# Side-chain swaps in a minibinder against a DUF605-domain protein

The target is a DUF605-domain-containing protein from the yeast family Debaryomycetaceae. Its site is mostly helical and combines residues from both ends of the chain.

Target sequence: MINLESIPEELKSDKSITPFIARALELATVNPVVSYYCKFYVLDHILTNKLHTKSKDIESFTIELLDDTEQIKKSTDDENLHKVLQDKNLSITVVLTFAYKLFNSCLESLNGLTRANKAATIQKFRATLTFLQVLSIFNSEEIEWSKLTGGKADSFAEFDGLNKEKIKVIKYHLSRLIKDEVVYTDEPNDEELEQELEDLTKGELDLDEPEEAQEKEQIDKSEEPTPEKDDLVNLDNFDDDKEKDTNEVSLPGVPHIPPQDSDDDQVKLPGAPTYLPDDDITHINKDSSIHVFPPSPPAKHVPTVRKASASSIHTNVSHAPITKETIKQILNRDDTITQVQKHAKFSISALQFEDFDEAEKQLKQGLELLQILKKQEEHS

Starting 68-residue minibinder: SEAREEFLLSLFNQKPEYMAEAYIAYLDSGTGSMETLAALMAKEEAEFMEIYDYAMKKFNELEAAANS

Predicted structure:
Amino acid sequence: MINLESIPEELKSDKSITPFIARALELATVNPVVSYYCKFYVLDHILTNKLHTKSKDIESFTIELLDDTEQIKKSTDDENLHKVLQDKNLSITVVLTFAYKLFNSCLESLNGLTRANKAATIQKFRATLTFLQVLSIFNSEEIEWSKLTGGKADSFAEFDGLNKEKIKVIKYHLSRLIKDEVVYTDEPNDEELEQELEDLTKGELDLDEPEEAQEKEQIDKSEEPTPEKDDLVNLDNFDDDKEKDTNEVSLPGVPHIPPQDSDDDQVKLPGAPTYLPDDDITHINKDSSIHVFPPSPPAKHVPTVRKASASSIHTNVSHAPITKETIKQILNRDDTITQVQKHAKFSISALQFEDFDEAEKQLKQGLELLQILKKQEEHS
Amino acid sequence: SEAREEFLLSLFNQKPEYMAEAYIAYLDSGTGSMETLAALMAKEEAEFMEIYDYAMKKFNELEAAANS
């Protein structure tokens, strides 16, 4: 049985092992395809770098991991899972869609960034980095790259290059989040005042400069087996060191945003490569056999719906003068938006099967709720 | 028909999107709690299954009518 305690001590700091096992455990029962490939990534990392020859504890872990992944892949208990894991085109489609949805969610979180949600946002960026890195293992001739990517890539090498650009975007923003070189939406634009408040509240630098800057070693080294070379290593080091700078970031206040590192695609995207994140997901959904989410203005969903689903808003201290009534209204509004979306999705399914009575019912229910939202906006 | 089978398959292939929504909500919650993750995943799966079960029911009803 693979768990975090199963990881040999000499591997626990490896950034290509512990984060991937942690994500695999989180998703084992609810997204087993992504869970499997996180485990497979770790197995590939160990074997490729011959870590299993360094100690008997690592060898035993590797054998256990190999047996676990082989059992999952061969199992027919879940016919749909079995089918996906046997077909590399289906497999990469699932992982790619998951990773790119999280990528877009990360970018949307920057538009709603608050001091209260910064820590969760950093963790979301780190998880997303892990899933993007899993995509690097899909070097297979069986994959129809042009169909998968809508013609943007005709080979693994081209796909991997595009994926590495998304990894660079994640690492860039993660570094800035850690260094506190970001703009918060719940604060007036008084950076000097913000710095003074940070100085007053805590020394900010007390110094939770955790050894997490040292995460760079192991996880980033696993990326080294990719053809990324030192350029990627430098980026990895930059981001990992910036976890330490998270503790510092509340200090500096003024981010100098180099228009973003110059020479890659940053020249094309002077503010950030974030300019076209939806295009990549839209292309993948539209052009390949990925029909997972045809109607996707995903940007609108993430910030409001997720916050309203209870967890973030309930714990959001940035609303310090919050009354029970204000919290209730926020949760109720976001829950209502979610219900309207559910009615819309149901009406589409009903129309596809020409169940016009059900489609009308769902549209009427959605419209009624939408009118309530419009009324609230008019009087608020 | 084959168009409806393709729609039903495309709908089933949307399940990973619901799982991603649940995982995003889990990450946004900041809790790190597996109980929170399990609850969010169960909620999204139930929402998916409501839509998918409806579509499957209508598909089966239309297939039965076509074979009669």
């Amino acid at each position: 049985m693979i768990n975090l305690e199963s990881i040999p001590e000499e591997l626990k700091s490896d950034k290509s092992i512990t984060p991937f096992i942690a994500r695999a455990l989180e998703l084992a029962t609810v997204n087993p395809v992504v869970s499997y490939y996180c485990k497979f990534y770790v197995l590939d990392h160990i074997l490729t770098n011959k870590l299993h020859t360094k100690s008997k504890d690592i060898e035993s872990f590797t054998i256990e991991l190999l047996d676990d992944t082989e059992q999952i892949k061969k199992s027919t208990d879940d016919e749909n899972l079995h089918k996906v894991l046997q077909d590399k085109n289906l497999s990469i489609t699932v992982v790619l869609t998951f990773a790119y949805k999280l990528f877009n969610s990360c970018l949307e979180s920057l538009n709603g960034l608050t001091r209260a949600n910064k820590a969760a946002t950093i963790q979301k960026f780190r998880a997303t980095l892990t899933f993007l890195q899993v995509l690097s293992i899909f070097n297979s001739e069986e994959i129809e790259w042009s169909k998968l990517t809508g013609g943007k890539a005709d080979s693994f090498a081209e796909f991997d290059g595009l994926n590495k650009e998304k990894i660079k975007v994640i690492k860039y923003h993660l570094s800035r989040l850690i260094k506190d070189e970001v703009v918060y939406t719940d604060e007036p634009n008084d950076e000097e005042l913000e710095q003074e408040l940070e100085d007053l509240t805590k020394g900010e630098l007390d110094l939770d400069e955790p050894e997490e800057a040292q995460e760079k070693e192991q996880i980033d080294k696993s990326e080294e087996p990719t053809p990324e070379k030192d350029d990627l290593v430098n980026l990895d080091n930059f981001d990992d060191d910036k976890e330490k700078d998270t503790n510092e970031v509340s200090l500096p206040g003024v981010p100098h945003i180099p228009p973003q590192d110059s020479d890659d695609d940053q020249v094309k995207l002077p503010g950030a490569p974030t300019y076209l994140p939806d295009d990549d997901i839209t292309h993948i959904n539209k052009d390949s056999s990925i029909h997972v989410f045809p109607p996707s203005p995903p940007a609108k969903h993430v910030p409001t719906v997720r916050k309203a689903s209870a967890s973030s808003i309930h714990t959001n201290v940035s609303h310090a003068p919050i009354t029970k009534e204000t919290i209730k209204q926020i949760l109720n509004r976001d829950d209502t938006i979610t219900q309207v979306q559910k009615h819309a999705k149901f009406s589409i399914s009903a129309l596809q099967f020409e169940d016009f009575d059900e489609a009308e019912k769902q549209l009427k229910q959605g419209l009624e709720l939408l009118q309530i939202l419009k009324k609230q906006e008019e009087h608020s | 028909s084959e168009a409806r089978e393709e729609f039903l398959l495309s709908l089933f292939n949307q399940k990973p999107e619901y799982m991603a929504e649940a995982y995003i909500a889990y990450l946004d919650s900041g809790t790190g709690s597996m109980e929170t993750l399990a609850a969010l995943m169960a909620k999204e799966e139930a929402e998916f299954m409501e839509i998918y079960d409806y579509a499957m029911k209508k598909f089966n009803e239309l297939e039965a009518a076509a074979n009669s």

Binder helix 1 lies along the target's N-terminal region, around Glu26, Phe98 and Lys101, while helix 2 reaches the target's C-terminal Phe346 and Phe353. Every structure and binding outcome here is a prediction from a modeled interface, not a measurement. Each round edits the parent, the best design so far, and is compared with it.

## The central face of helix 1 and the Glu26 patch

Round 1 swaps I24V, and per the model, binding moves downward relative to the parent. Binder Ile24 rests against target Lys101, Leu102 and Ser105. Valine, one carbon smaller, loses Lys101, and as the pose shifts, binder Met19 also leaves target Val30. The spot probably needs isoleucine's reach, and Ile24 stays.

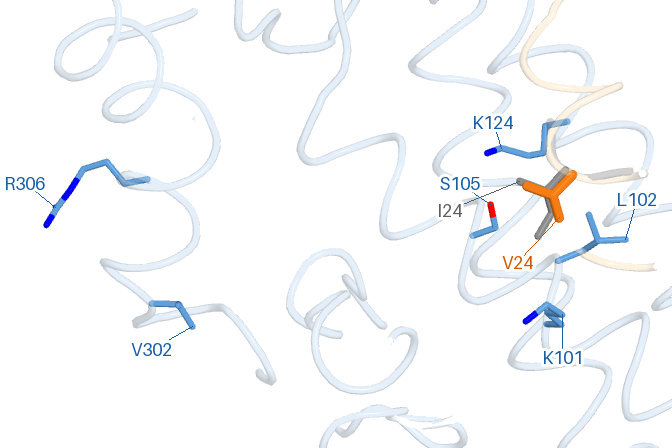
I24V near target Lys101, Leu102 and Ser105, with the old side chain gray, the new one orange and target residues blue. In every panel, a dashed line is a polar contact in that particular model; the text goes by what most predictions agree on, which may be fewer bonds.

Round 2 puts A20V and D28W on the binder; predicted affinity falls far below the parent's. Binder Ala20 sits against target Phe98 and Lys101, and binder Asp28 forms a salt bridge with target Lys124. The variant cannot be placed reliably and is dropped. Valine may crowd a tight spot, and tryptophan removes a charge pair, but their effects cannot be separated here.

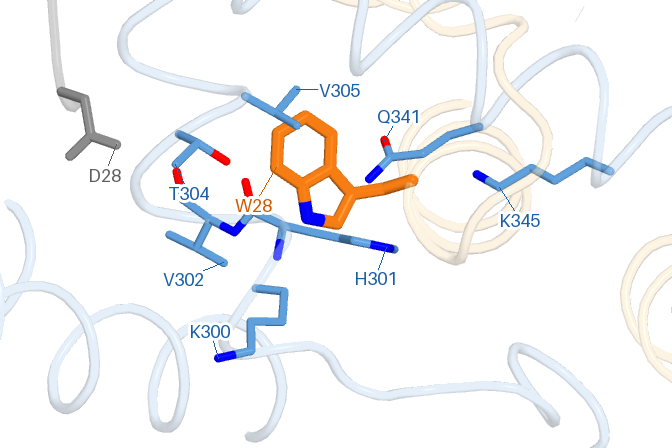
D28W, with the variant laid onto the parent's pose, near target Lys300, His301, Gln341 and Lys345.

Round 3, Y26L with M41K, gives a binder predicted to be much looser than the parent. Binder Tyr26 hydrogen-bonds to target Glu26, and binder Met41 covers target Val30. No dependable pose emerges for the variant. Leucine cannot make that hydrogen bond, and lysine brings charge to a nonpolar contact, so either could be responsible. Neither is kept.

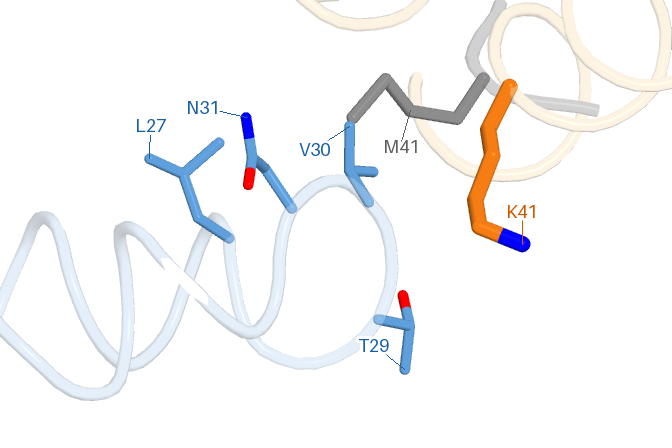
M41K beside target Leu27, Thr29, Val30 and Asn31.

In round 4, L37V, modeled binding deteriorates sharply versus the parent. Binder Leu37 only grazes target Glu26, yet valine leaves the pose uncertain. That faint contact does not explain the loss. A shorter, beta-branched residue may destabilize helix 2 or the binder's internal packing. Leu37 stays.

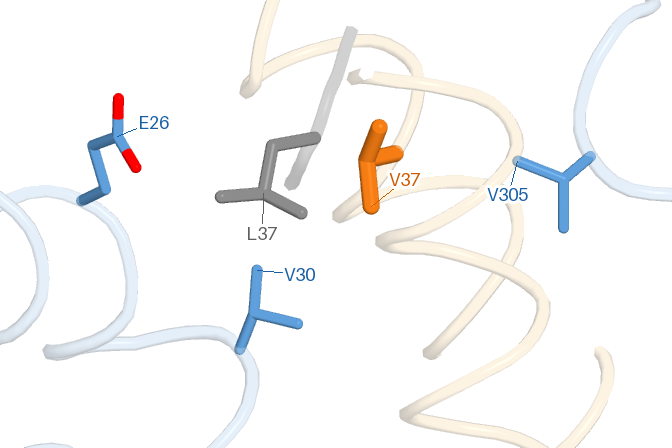
L37V with target Glu26, Val30 and Val305.

## Along helix 1 and across to Phe353

Round 5 combines P16L and A55Q, and the model moves binding upward from the parent. Binder Pro16 touches target Val94; in a shifted pose, Leu16 keeps that contact and adds target Asn31. Binder Gln55 lies against target Phe353, as alanine does. Leucine plausibly offers more nonpolar surface and a more regular helix, but neither swap is tested alone. Both carry forward into the new parent.

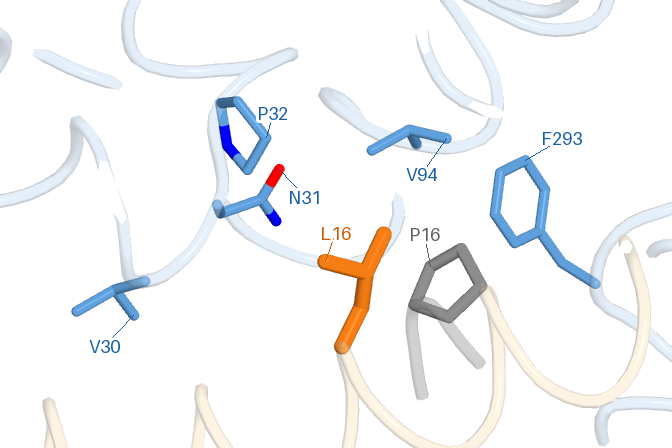
P16L among target Val30, Asn31, Pro32 and Val94.

Round 6 places D28I on the binder; computed affinity decreases greatly. The salt bridge from binder Asp28 to target Lys124 disappears, the pose shifts, and isoleucine merely brushes target Ala120 and Lys124. This single swap suggests that the negative charge matters, which also fits the tryptophan variant of round 2. Asp28 stays.

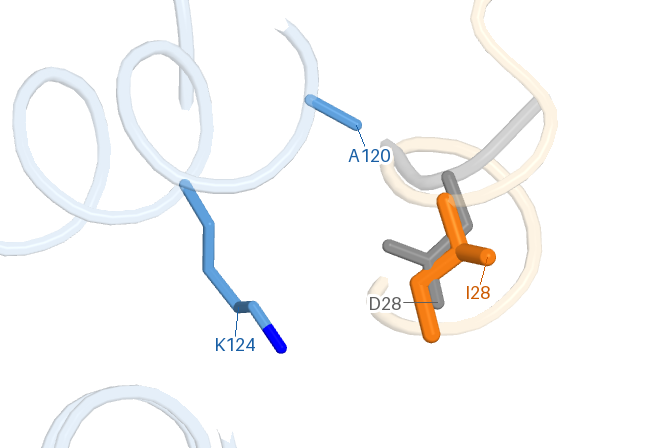
D28I near target Ala120 and Lys124, with the old binder laid onto the new pose.

Round 7, Y23N, is expected to bind far more loosely than the parent. Binder Tyr23 hydrogen-bonds to target Glu26 and nestles against target Leu27, Phe98 and Phe131. With asparagine, the model finds no trustworthy placement. The small amide probably can neither fill this hydrophobic pocket nor reach as far as the tyrosine hydroxyl. The parent stands.

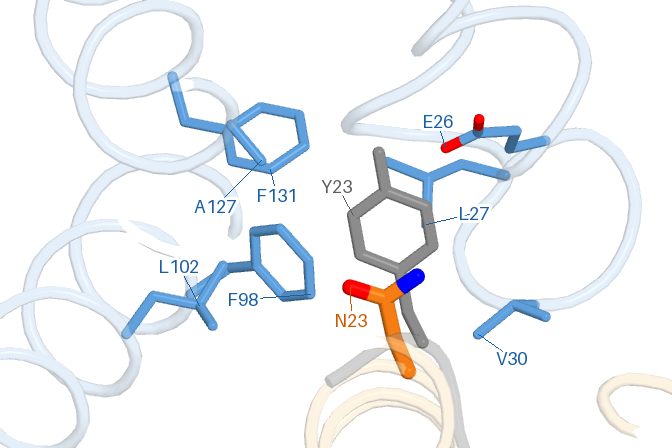
Y23N among target Glu26, Leu27, Phe98 and Phe131.

In round 8, G30I with L62F, predicted binding deteriorates heavily. Binder Gly30, in the loop between the helices, lightly touches target Ala120, whereas Ile30 skims target Ala116 in a shifted pose. Binder Leu62 leans on target Phe353, but Phe62 has no lasting partner. The cost could come from restricting the loop, losing the leucine contact, or both. The pair is dropped.

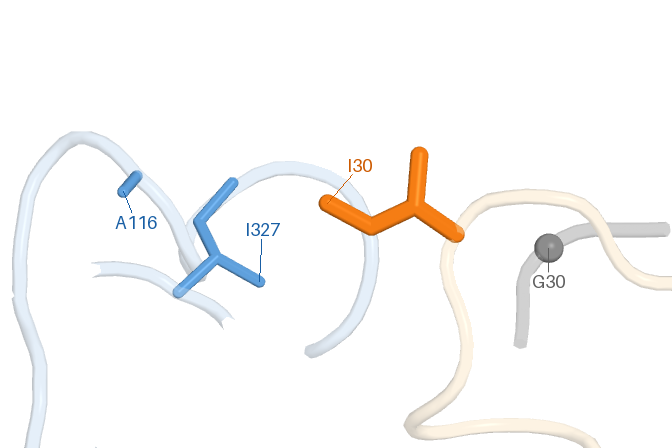
G30I near target Ala116 and Ile327, with the old binder laid onto the new pose.

## The Asn80 to Val94 patch

Round 9 swaps N13F, and per the model, binding rises above the parent's. Binder Asn13 contacts target Phe293. The pose adjusts, and Phe13 settles against target Val84, Leu90 and Val94. An aromatic ring likely suits this aliphatic cluster better than a polar amide does. N13F joins P16L and A55Q in the parent.

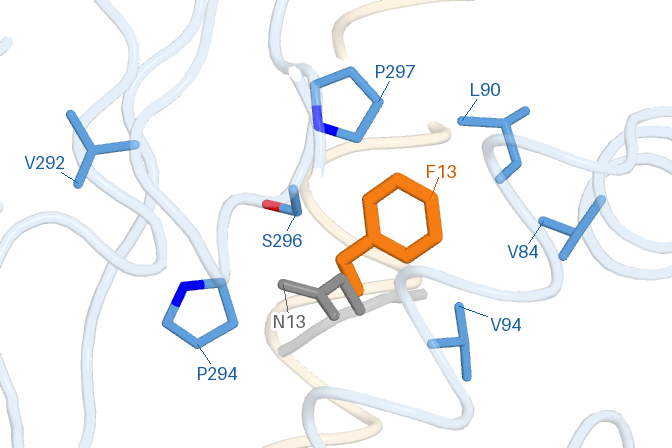
N13F with target Val84, Leu90 and Val94.

Round 10 introduces F12I and L27D; predicted affinity decreases relative to the parent. Binder Phe12 spans target Asn80, Leu81 and Val84, while Ile12 retains only Asn80. Binder Leu27 meets target Lys124 and Ala127, while Asp27 keeps only Lys124, without forming a salt bridge. The shifted pose also parts binder Leu9 from target Asn80 and binder Phe13 from target Val84, though contacts with target Thr93 and Leu102 appear. Thinner nonpolar packing at either swapped position may be the cause, and neither swap is kept.

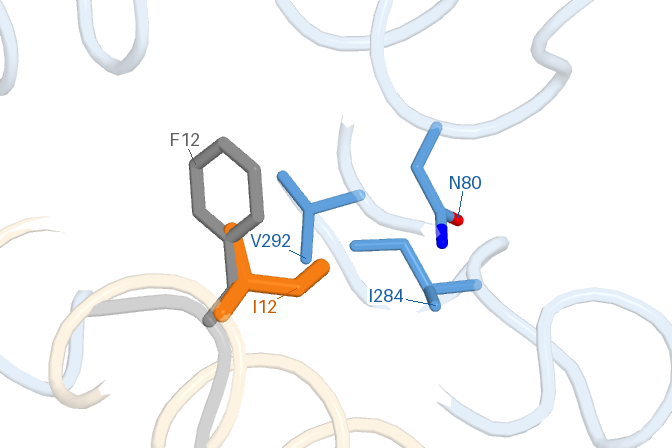
F12I near target Asn80, Ile284 and Val292, with the old binder laid onto the new pose.

## The periphery and the charges around Lys101

Round 11, E2K, is predicted to bind on par with the parent. Binder Glu2 has no stable target partner, and Lys2 only grazes target Asp265. The pose shifts and binder Phe59 picks up target Leu269, with no net benefit. Charge seems to matter little at this tip of helix 1, and Glu2 stays.

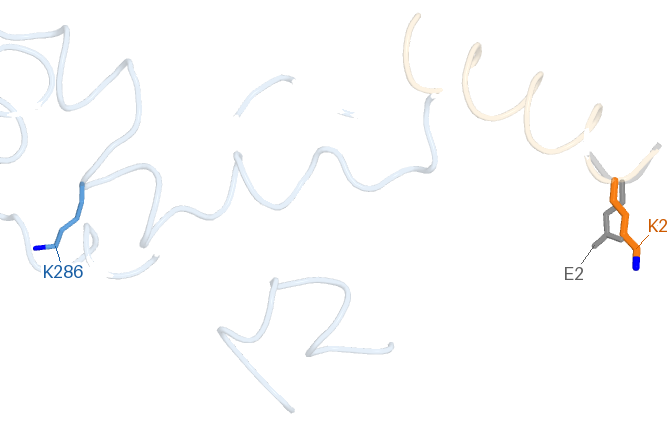
E2K with target Lys286.

In round 12, Q14S with G30V, modeled binding worsens steeply versus the parent. Binder Gln14 makes no persistent target contact, and Gly30 skims target Ala120. The variant sits in a different pose, with binder Ser14 near target Ala120 and binder Val30 against target Asn80. As in round 8, a beta-branched residue replaces the loop glycine, which suggests backbone strain, although neither round isolates that change. Both swaps are dropped.

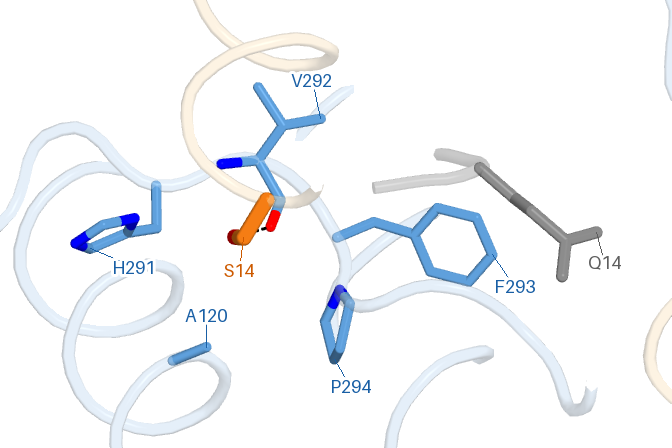
Q14S near target Ala120, His291 and Phe293, with the old binder laid onto the new pose.

Round 13 pairs E17L with E21R, and the model moves binding neither up nor down. Both binder glutamates form salt bridges with target Lys101. Leu17 instead just reaches target Thr97, and Arg21 sits near the like charge of target Lys345. In the shifted pose, binder Tyr23 gains target Leu102, binder Gln55 hydrogen-bonds to target Gln352, and binder Phe59 meets target Phe353. These gains may compensate, or the bridges may contribute little. The parent keeps its glutamates.

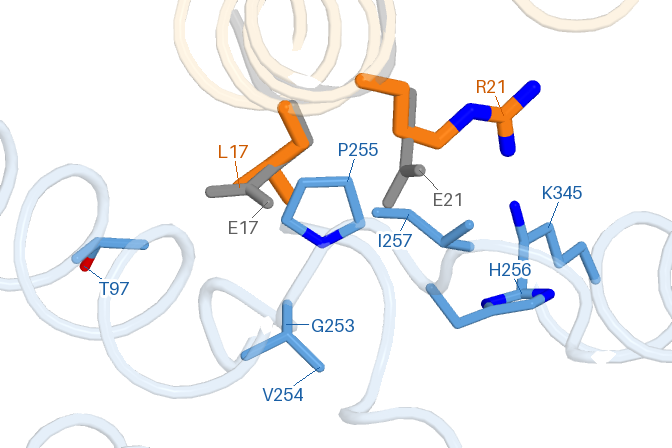
E17L and E21R with target Thr97, His256 and Lys345.

Round 14 puts Q14E on the binder; computed affinity roughly matches the parent's. Neither side chain engages the target steadily, which probably explains why the added charge is tolerated. A pose shift brings new contacts with target Leu269, Gln352 and Phe353 without a clear gain. Gln14 stays.

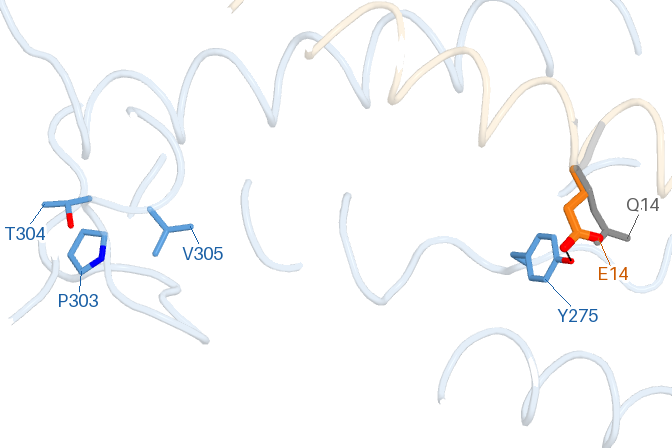
Q14E with target Tyr275, Pro303, Thr304 and Val305.

Round 15, E44W, is expected to bind about as tightly as the parent. On binder helix 2, neither Glu44 nor Trp44 holds a target contact, although binder Gln55 gains packing against target Ser349 as the pose shifts. The large ring apparently has no target surface to bury against, and it is not kept.

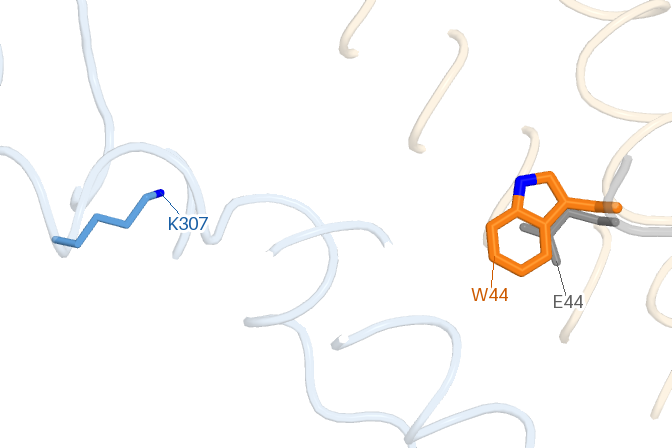
E44W with target Lys307.

## What the target wants across the interface

The best design is the round 9 variant, carrying N13F, P16L and A55Q. Its predicted binding ranks far above the start's, and its interface is modeled with confidence.

Final sequence: SEAREEFLLSLFFQKLEYMAEAYIAYLDSGTGSMETLAALMAKEEAEFMEIYDYQMKKFNELEAAANS

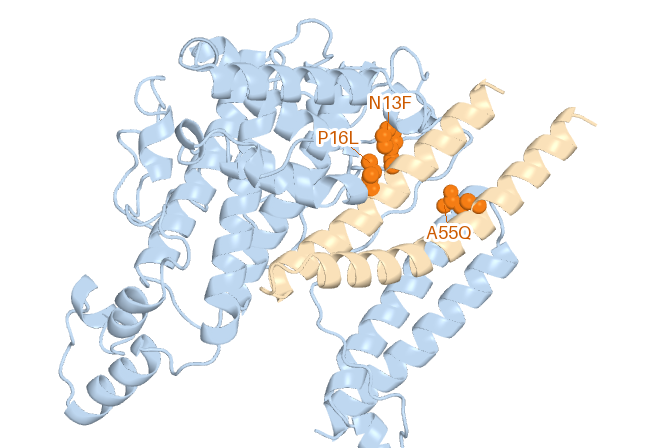
The whole final complex, with the target pale blue, the binder pale orange and the side chains that differ from the start as orange spheres.

The predictions favor a broad hydrophobic face on binder helix 1. Single swaps support Phe13 on the target's Val84, Leu90 and Val94 cluster, Tyr23 in the pocket by target Phe98 and Phe131 with a hydrogen bond to Glu26, and isoleucine over valine at position 24. They also favor an acidic Asp28 opposite target Lys124, and Leu37, which meets target Val30 in the final model.

Paired swaps give less certain support to the binder's aromatic Phe12 and Tyr26, small Ala20, and nonpolar Leu16, Leu27, Met41 and Leu62. The same holds for Gln55, which in the final model hydrogen-bonds to target Ser349 and rests on Phe353. Binder Glu50, Ile51, Tyr54 and Lys58 also engage this C-terminal patch, but are untested.

The predictions argue against shrinking the packed side chains, removing the charge at position 28 and, more tentatively, putting a beta-branched residue in place of Gly30. The swaps tried at binder positions 2, 14 and 44, and at 17 and 21 together, leave predicted binding about the same.